Q: What are the target and the starting design?

A: The target is an alpha-1,2-fucosyltransferase from Brachyspira, possibly a single domain of it, and the binder is a helical, 93-residue miniprotein. Every structure and every gain, loss or neutral effect here is computed, not measured.

Target: MKEFEKYDIKVGVHIRRGDYKYWNNGKYYYEDEVYNDKIEQFSNLFKDKKILFILFSNEEITLKPKQNYIISKCDWYDDHYLLSLCDYIIGAPSTFTIWVSFIGNVPLMHILSRDDKVDLNSFNVNVDMTPI

Starting binder: NRYEEQMREIVNMFVEFKRLGKDEIYYLSIRRMVQAPPEAVRVFLETMRDVLEDDPDLFFEILDDLEDVAIEVLADTDPEKLKQRLDLLEEFR

Here is the predicted structure of the unmutated complex.
Amino acid sequence: MKEFEKYDIKVGVHIRRGDYKYWNNGKYYYEDEVYNDKIEQFSNLFKDKKILFILFSNEEITLKPKQNYIISKCDWYDDHYLLSLCDYIIGAPSTFTIWVSFIGNVPLMHILSRDDKVDLNSFNVNVDMTPI
Amino acid sequence: NRYEEQMREIVNMFVEFKRLGKDEIYYLSIRRMVQAPPEAVRVFLETMRDVLEDDPDLFFEILDDLEDVAIEVLADTDPEKLKQRLDLLEEFR
């Protein structure tokens, strides 16, 4: 974990595509530019902080944000644990991130629209194990 | 029924943590569950019993783990909550 010690804030970004193309008629299928936009908005909330973005997906990640990032190369089981250790999580709505927010006590924002604004009031810990 | 579907997905993931020996995430999950509202824990346990109907030994093993961790976490800090949790778990034995 030496690389993570350089950073003040770790943010998990859960990118879900694949079957989301068909789920709810693709409502939550977001292109790379949407995730990059949310990453940039988050960075602007903490101007004096070093932030590491950790990208997670069930498929190949094509996202290349300008901010400091790494791509998780773990199995989805290990991804759960790594996400649970982040300071914040942002991602498409999913049961995966709801559970991680609950078990890790991690503030979570689900992107419900491509036009969503990222602010700290958008992040909530799932304390009661209920889906959003 | 979206809530039932999502709870089933959560239970399946949790059970897999146990089956695959992913102890860190498994016990982190349990420590959080013993603090959760009883209504949510009840639905989780009902769902897990259904998911594990063909493997009741595993279901009861997980109940034992929940009981052990509830005692560890709550006995000194919140004995009233501990009693609630133990009573709830007993309903499923």
């Amino acid at each position: 974990m030496k690389e993570f010690e350089k950073y003040d804030i770790k943010v998990g970004v859960h990118i879900r595509r694949g079957d989301y193309k068909y789920w709810n008629n693709g409502k939550y299928y977001y292109e790379d530019e949407v995730y990059n936009d949310k990453i940039e908005q988050f960075s602007n909330l903490f101007k004096d902080k070093k932030i590491l973005f950790i990208l997670f997906s069930n498929e190949e990640i094509t996202l290349k944000p300008k901010q400091n990032y790494i791509i998780s190369k773990c199995d989805w089981y290990d991804d759960h644990y790594l996400l649970s250790l982040c300071d914040y999580i942002i991602g498409a709505p999913s049961t995966f991130t709801i559970w991680v927010s609950f078990i890790g006590n991690v503030p979570l924002m689900h992107i419900l629209s491509r036009d969503d604004k990222v602010d700290l009031n958008s992040f909530n810990v799932n304390v009661d194990m209920t889906p959003i | 029924n979206r809530y039932e579907e999502q709870m089933r997905e959560i239970v399946n993931m949790f059970v897999e943590f146990k089956r695959l020996g992913k102890d860190e995430i498994y016990y982190l999950s349990i420590r959080r569950m013993v603090q959760a509202p009883p209504e949510a824990v009840r639905v989780f346990l009902e769902t897990m019993r259904d998911v594990l109907e063909d493997d009741p030994d595993l279901f009861f093993e997980i109940l034992d783990d929940l009981e052990d961790v509830a005692i560890e976490v709550l006995a000194d800090t919140d004995p009233e909550k501990l009693k609630q949790r133990l009573d709830l778990l007993e309903e499923f034995r």

The binder's first two helices lie across a largely aromatic target surface that includes W76, Y77, H80, Y81, W99 and F102. The start of helix 1, along with helix 3 and the loop before it, meets a target loop running from D128 to P131.

Q: What does K83E do? The binder's K83, on helix 5, has no steady contact with the target.

A: Predicted affinity is about the same. E83 makes no lasting contact either, so the charge reversal is probably too remote to matter. The starting design remains the current lead.

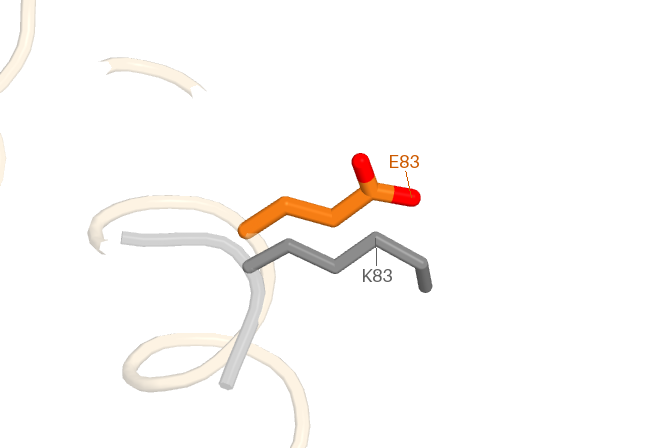
K83E, with the old side chain gray and the new one orange; target residues, blue in these close-ups, are too distant to appear here. Dashes in these pictures mark polar contacts in a single prediction; a bond that most other predictions lack is treated as absent in the text.

Q: What about L28R, on helix 2, where leucine only grazes the target's S84 and I103?

A: It is computed to be favorable and becomes the current lead. Arginine hydrogen-bonds to S84, suggesting that its length and polar tip reach a partner leucine cannot use.

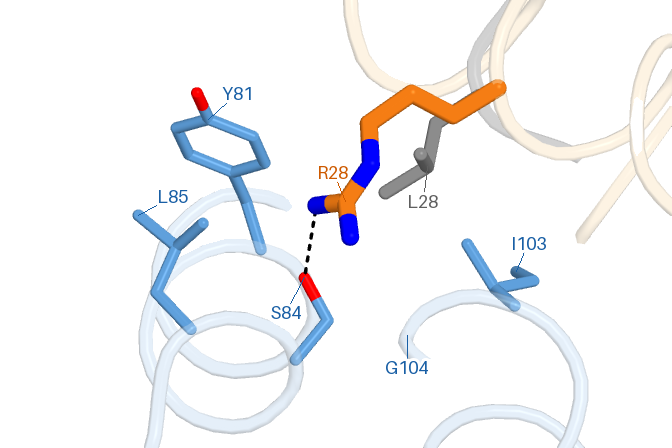
L28R with target residues Y81, S84, L85, I103 and G104.

Q: The binder's F44, on helix 3, rests against the target's M129. How does F44Y fare?

A: Predicted affinity falls. Tyrosine still touches M129, while the binder's P37 loses contact with the target's D128. The added hydroxyl finds no hydrogen bond on the target and may be awkward in nonpolar surroundings.

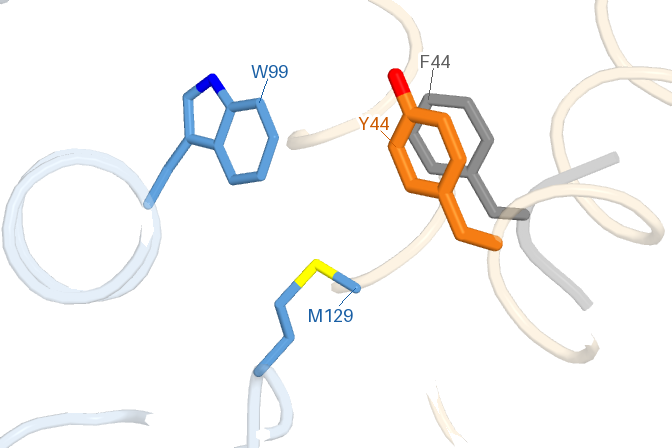
F44Y with target residues W99 and M129.

Q: And P37K, replacing that loop proline, which lies against D128 in the current lead?

A: The substitution is computed to be neutral and is not kept. Lysine forms a salt bridge with D128, but competition from water may leave little net benefit.

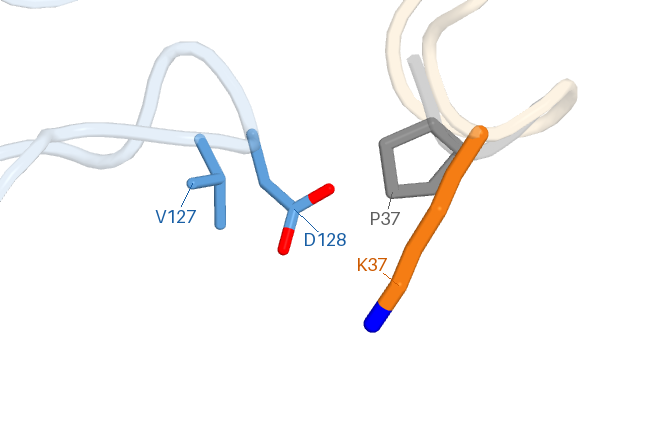
P37K with target residues V127 and D128.

Q: A40V changes a helix 3 alanine that just brushes the target's D128 and M129. What happens?

A: Predicted affinity rises, and this variant becomes the current lead. Valine packs against D128 as P37 loses that contact. Meanwhile, the binder's Q6 gains contact with the target's T95 and a hydrogen bond to the M129 backbone, and the binder's M7 meets M129. The extra bulk probably helps seat the target loop.

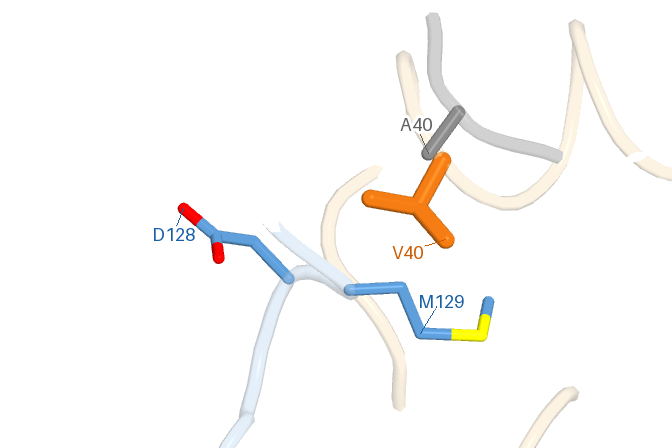
A40V with target residues D128 and M129.

Q: On helix 1, E9 touches and hydrogen-bonds to the target's T95. What comes of E9F?

A: It is computed to be unfavorable. The ring keeps the contact but cannot make the hydrogen bond, which likely explains the loss.

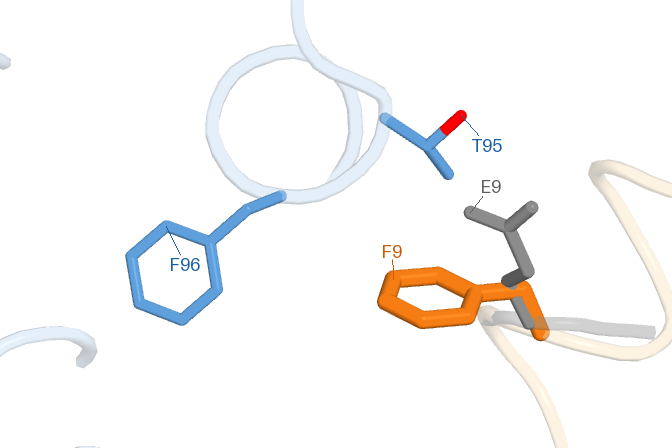
E9F with target residues T95 and F96.

Q: How about E9Q, replacing the same partner of T95?

A: Predicted affinity holds steady, and E9 stays. Glutamine preserves both the packing and the hydrogen bond, so the polar group appears to matter more than the charge.

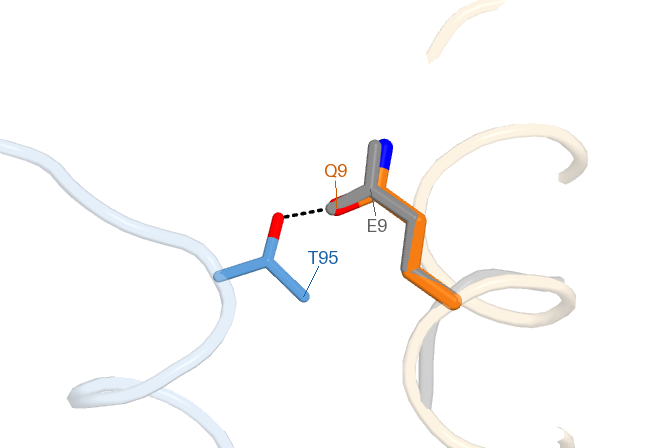
E9Q with target residue T95.

Q: The binder's S29, on helix 2, sits against the target's W99 and I103. What does S29M do?

A: Predicted affinity falls sharply. Methionine touches the same residues, while the binder's I25 shifts from the target's I103 to H80. The space may be too tight for a longer side chain, however hydrophobic.

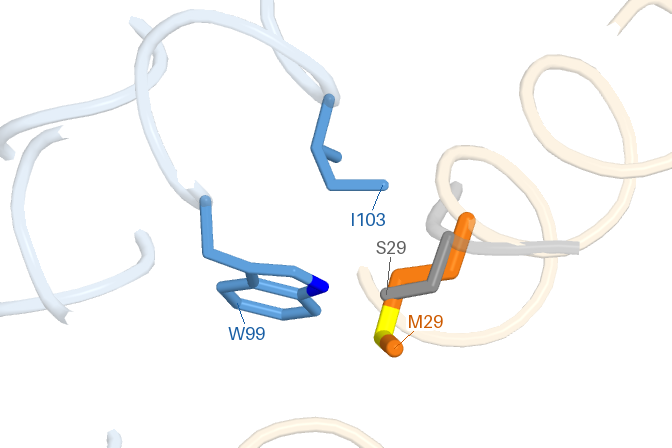
S29M with target residues W99 and I103.

Q: R32, also on helix 2, packs against the target's F102 and I103 and hydrogen-bonds to N105 and the F102 backbone. What about R32F?

A: It is computed to be strongly unfavorable. The variant cannot be placed reliably on the target, so its contacts are unknown. Phenylalanine cannot supply arginine's hydrogen bonds, which plausibly anchor this part of the helix.

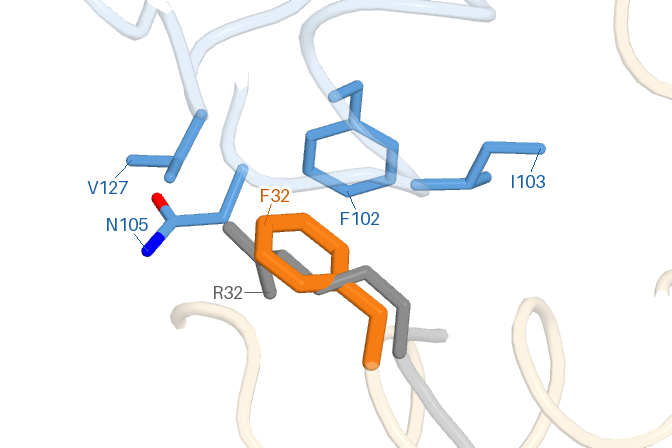
R32F with target residues F102, I103, N105 and V127.

Q: How does L20Y fare, where a helix 1 leucine leans on the target's Y77?

A: There is little change in predicted affinity, and L20 stays. Tyrosine also rests on Y77. Nearby gains, including a salt bridge from the binder's K22 to the target's D75, may be offset by contacts lost elsewhere.

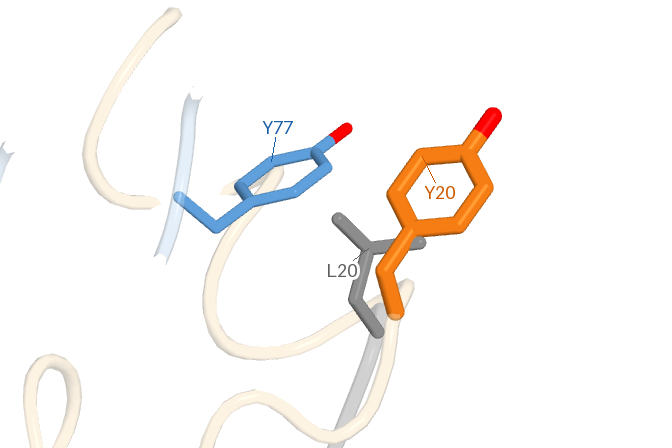
L20Y with target residue Y77.

Q: What does S29D do at the serine facing the target's W99 and I103?

A: Predicted affinity falls steeply, and no dependable binding arrangement emerges. Burying a charge against nonpolar side chains is probably costly. Together with methionine, this suggests the position needs something small and uncharged.

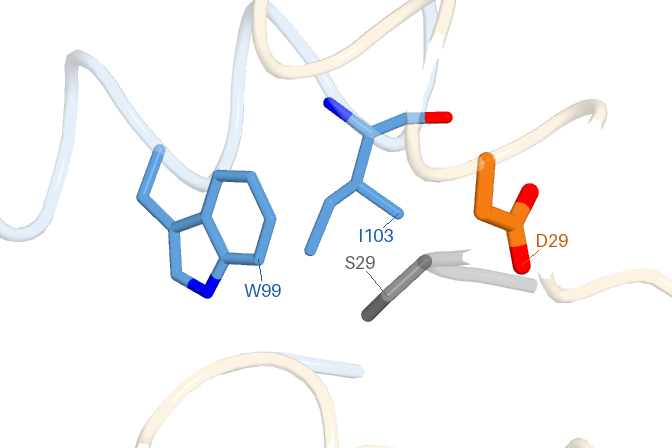
S29D, laid onto the earlier design's pose, with target residues W99 and I103.

Q: The binder's E16, on helix 1, touches the target's W76. What is the result of E16V?

A: It is computed to be roughly neutral and is not carried forward. Valine keeps the W76 contact, and the binder's K22 gains a salt bridge to the target's D78. The charge at position 16 seems dispensable.

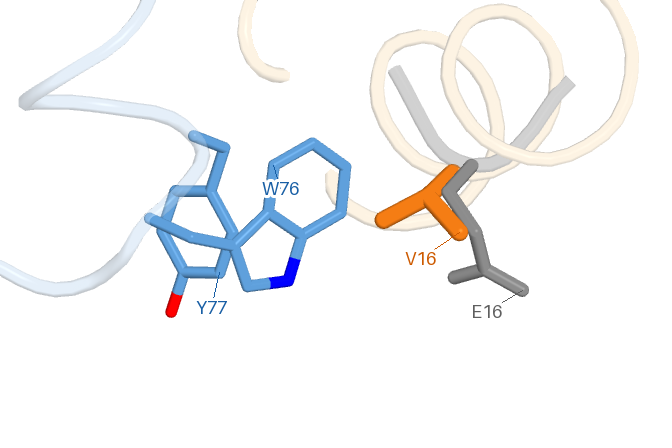
E16V with target residues W76 and Y77.

Q: Next door, F17 packs against the target's W76, Y77 and H80. What about F17Y?

A: This substitution is computed to be favorable, giving a new current lead. The ring keeps those contacts, and its hydroxyl hydrogen-bonds to the target's H80 and W99. Unlike at position 44, the hydroxyl finds partners across the interface, which probably accounts for the gain.

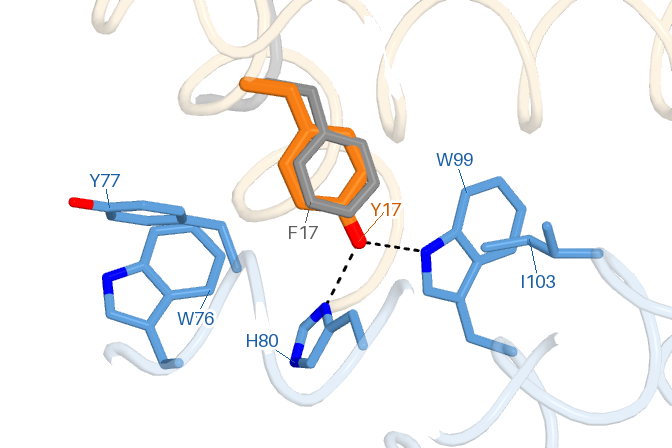
F17Y with target residues W76, Y77, H80, W99 and I103.

Q: I25, on helix 2, contacts the target's H80, Y81 and I103. How does I25V turn out?

A: Predicted affinity is essentially unchanged, so I25 stays. Valine loses I103 but keeps H80 and Y81, which is apparently enough.

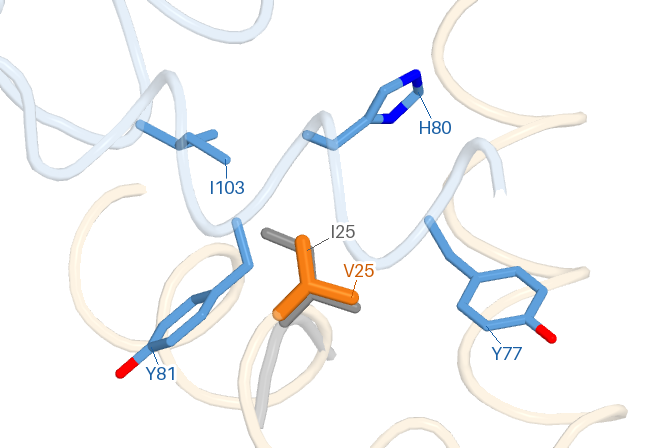
I25V with target residues Y77, H80, Y81 and I103.

Q: And Y17L, replacing the tyrosine that packs against W76, Y77 and H80 and bonds to H80 and W99?

A: Predicted affinity falls, and Y17 is retained. Leucine touches only W76. Losing both the broad ring and the hydrogen bonds is the likely cause.

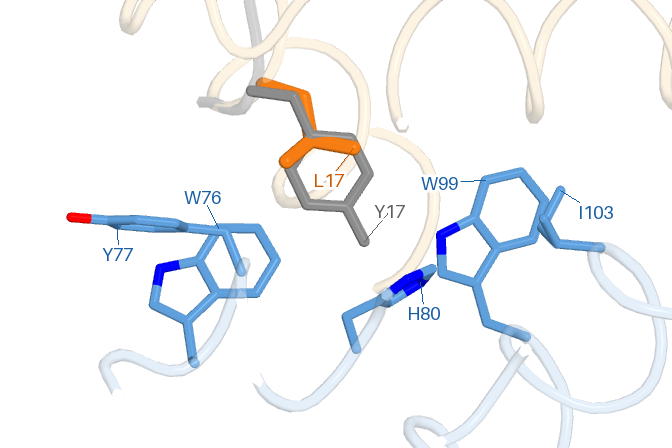
Y17L with target residues W76, Y77, H80, W99 and I103.

Q: The binder's Q6, on helix 1, touches the target's T95, I98 and P131 and hydrogen-bonds to the M129 backbone. What does Q6M do?

A: It is computed to be neutral, and Q6 stays. Methionine keeps the packing and adds contact with M129, perhaps compensating for the lost hydrogen bond.

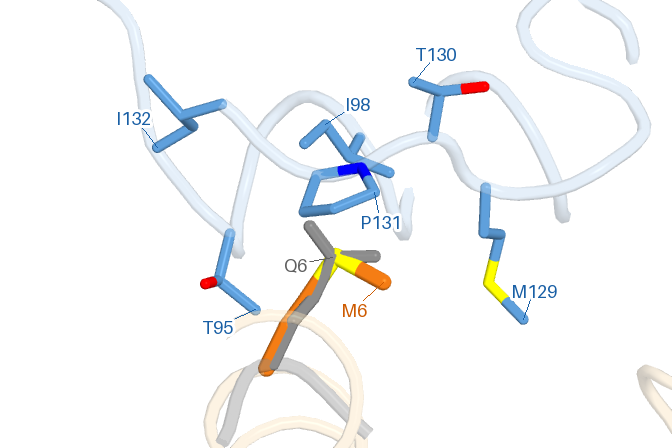
Q6M with target residues T95, I98, M129, T130, P131 and I132.

Q: Which design is best overall?

A: The variant carrying F17Y+L28R+A40V. Its predicted affinity is far above that of the starting design, and its interface is modelled with confidence.

Final binder: NRYEEQMREIVNMFVEYKRLGKDEIYYRSIRRMVQAPPEVVRVFLETMRDVLEDDPDLFFEILDDLEDVAIEVLADTDPEKLKQRLDLLEEFR

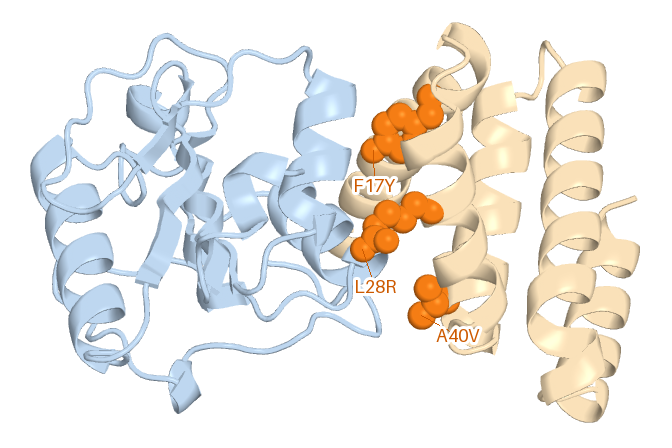
The final complex, with the target pale blue, the binder pale orange and the side chains that differ from the start as orange spheres.

Q: What does this target want from a binder?

A: The predictions favor close hydrophobic packing with well-placed hydrogen bonds. The binder's I10, M13, F14 and M33 cover the target's W99, though their importance is inferred from contacts alone. Tyrosine suits binder position 17, where it can bond to the target's H80 and W99. Arginine suits position 28, reaching the target's S84, and position 32, reaching N105 and the F102 backbone. Glutamate or glutamine at position 9 serves the target's T95, and valine at position 40 fits against D128.

Binder positions 6, 16, 20, 25, 37 and 83 tolerate the substitutions tried, and new salt bridges bring no clear predicted gain. The predictions argue against bulk or charge at position 29, phenylalanine in place of the hydrogen-bonding residues at 9 and 32, leucine at 17, and a hydroxyl added to the ring at 44.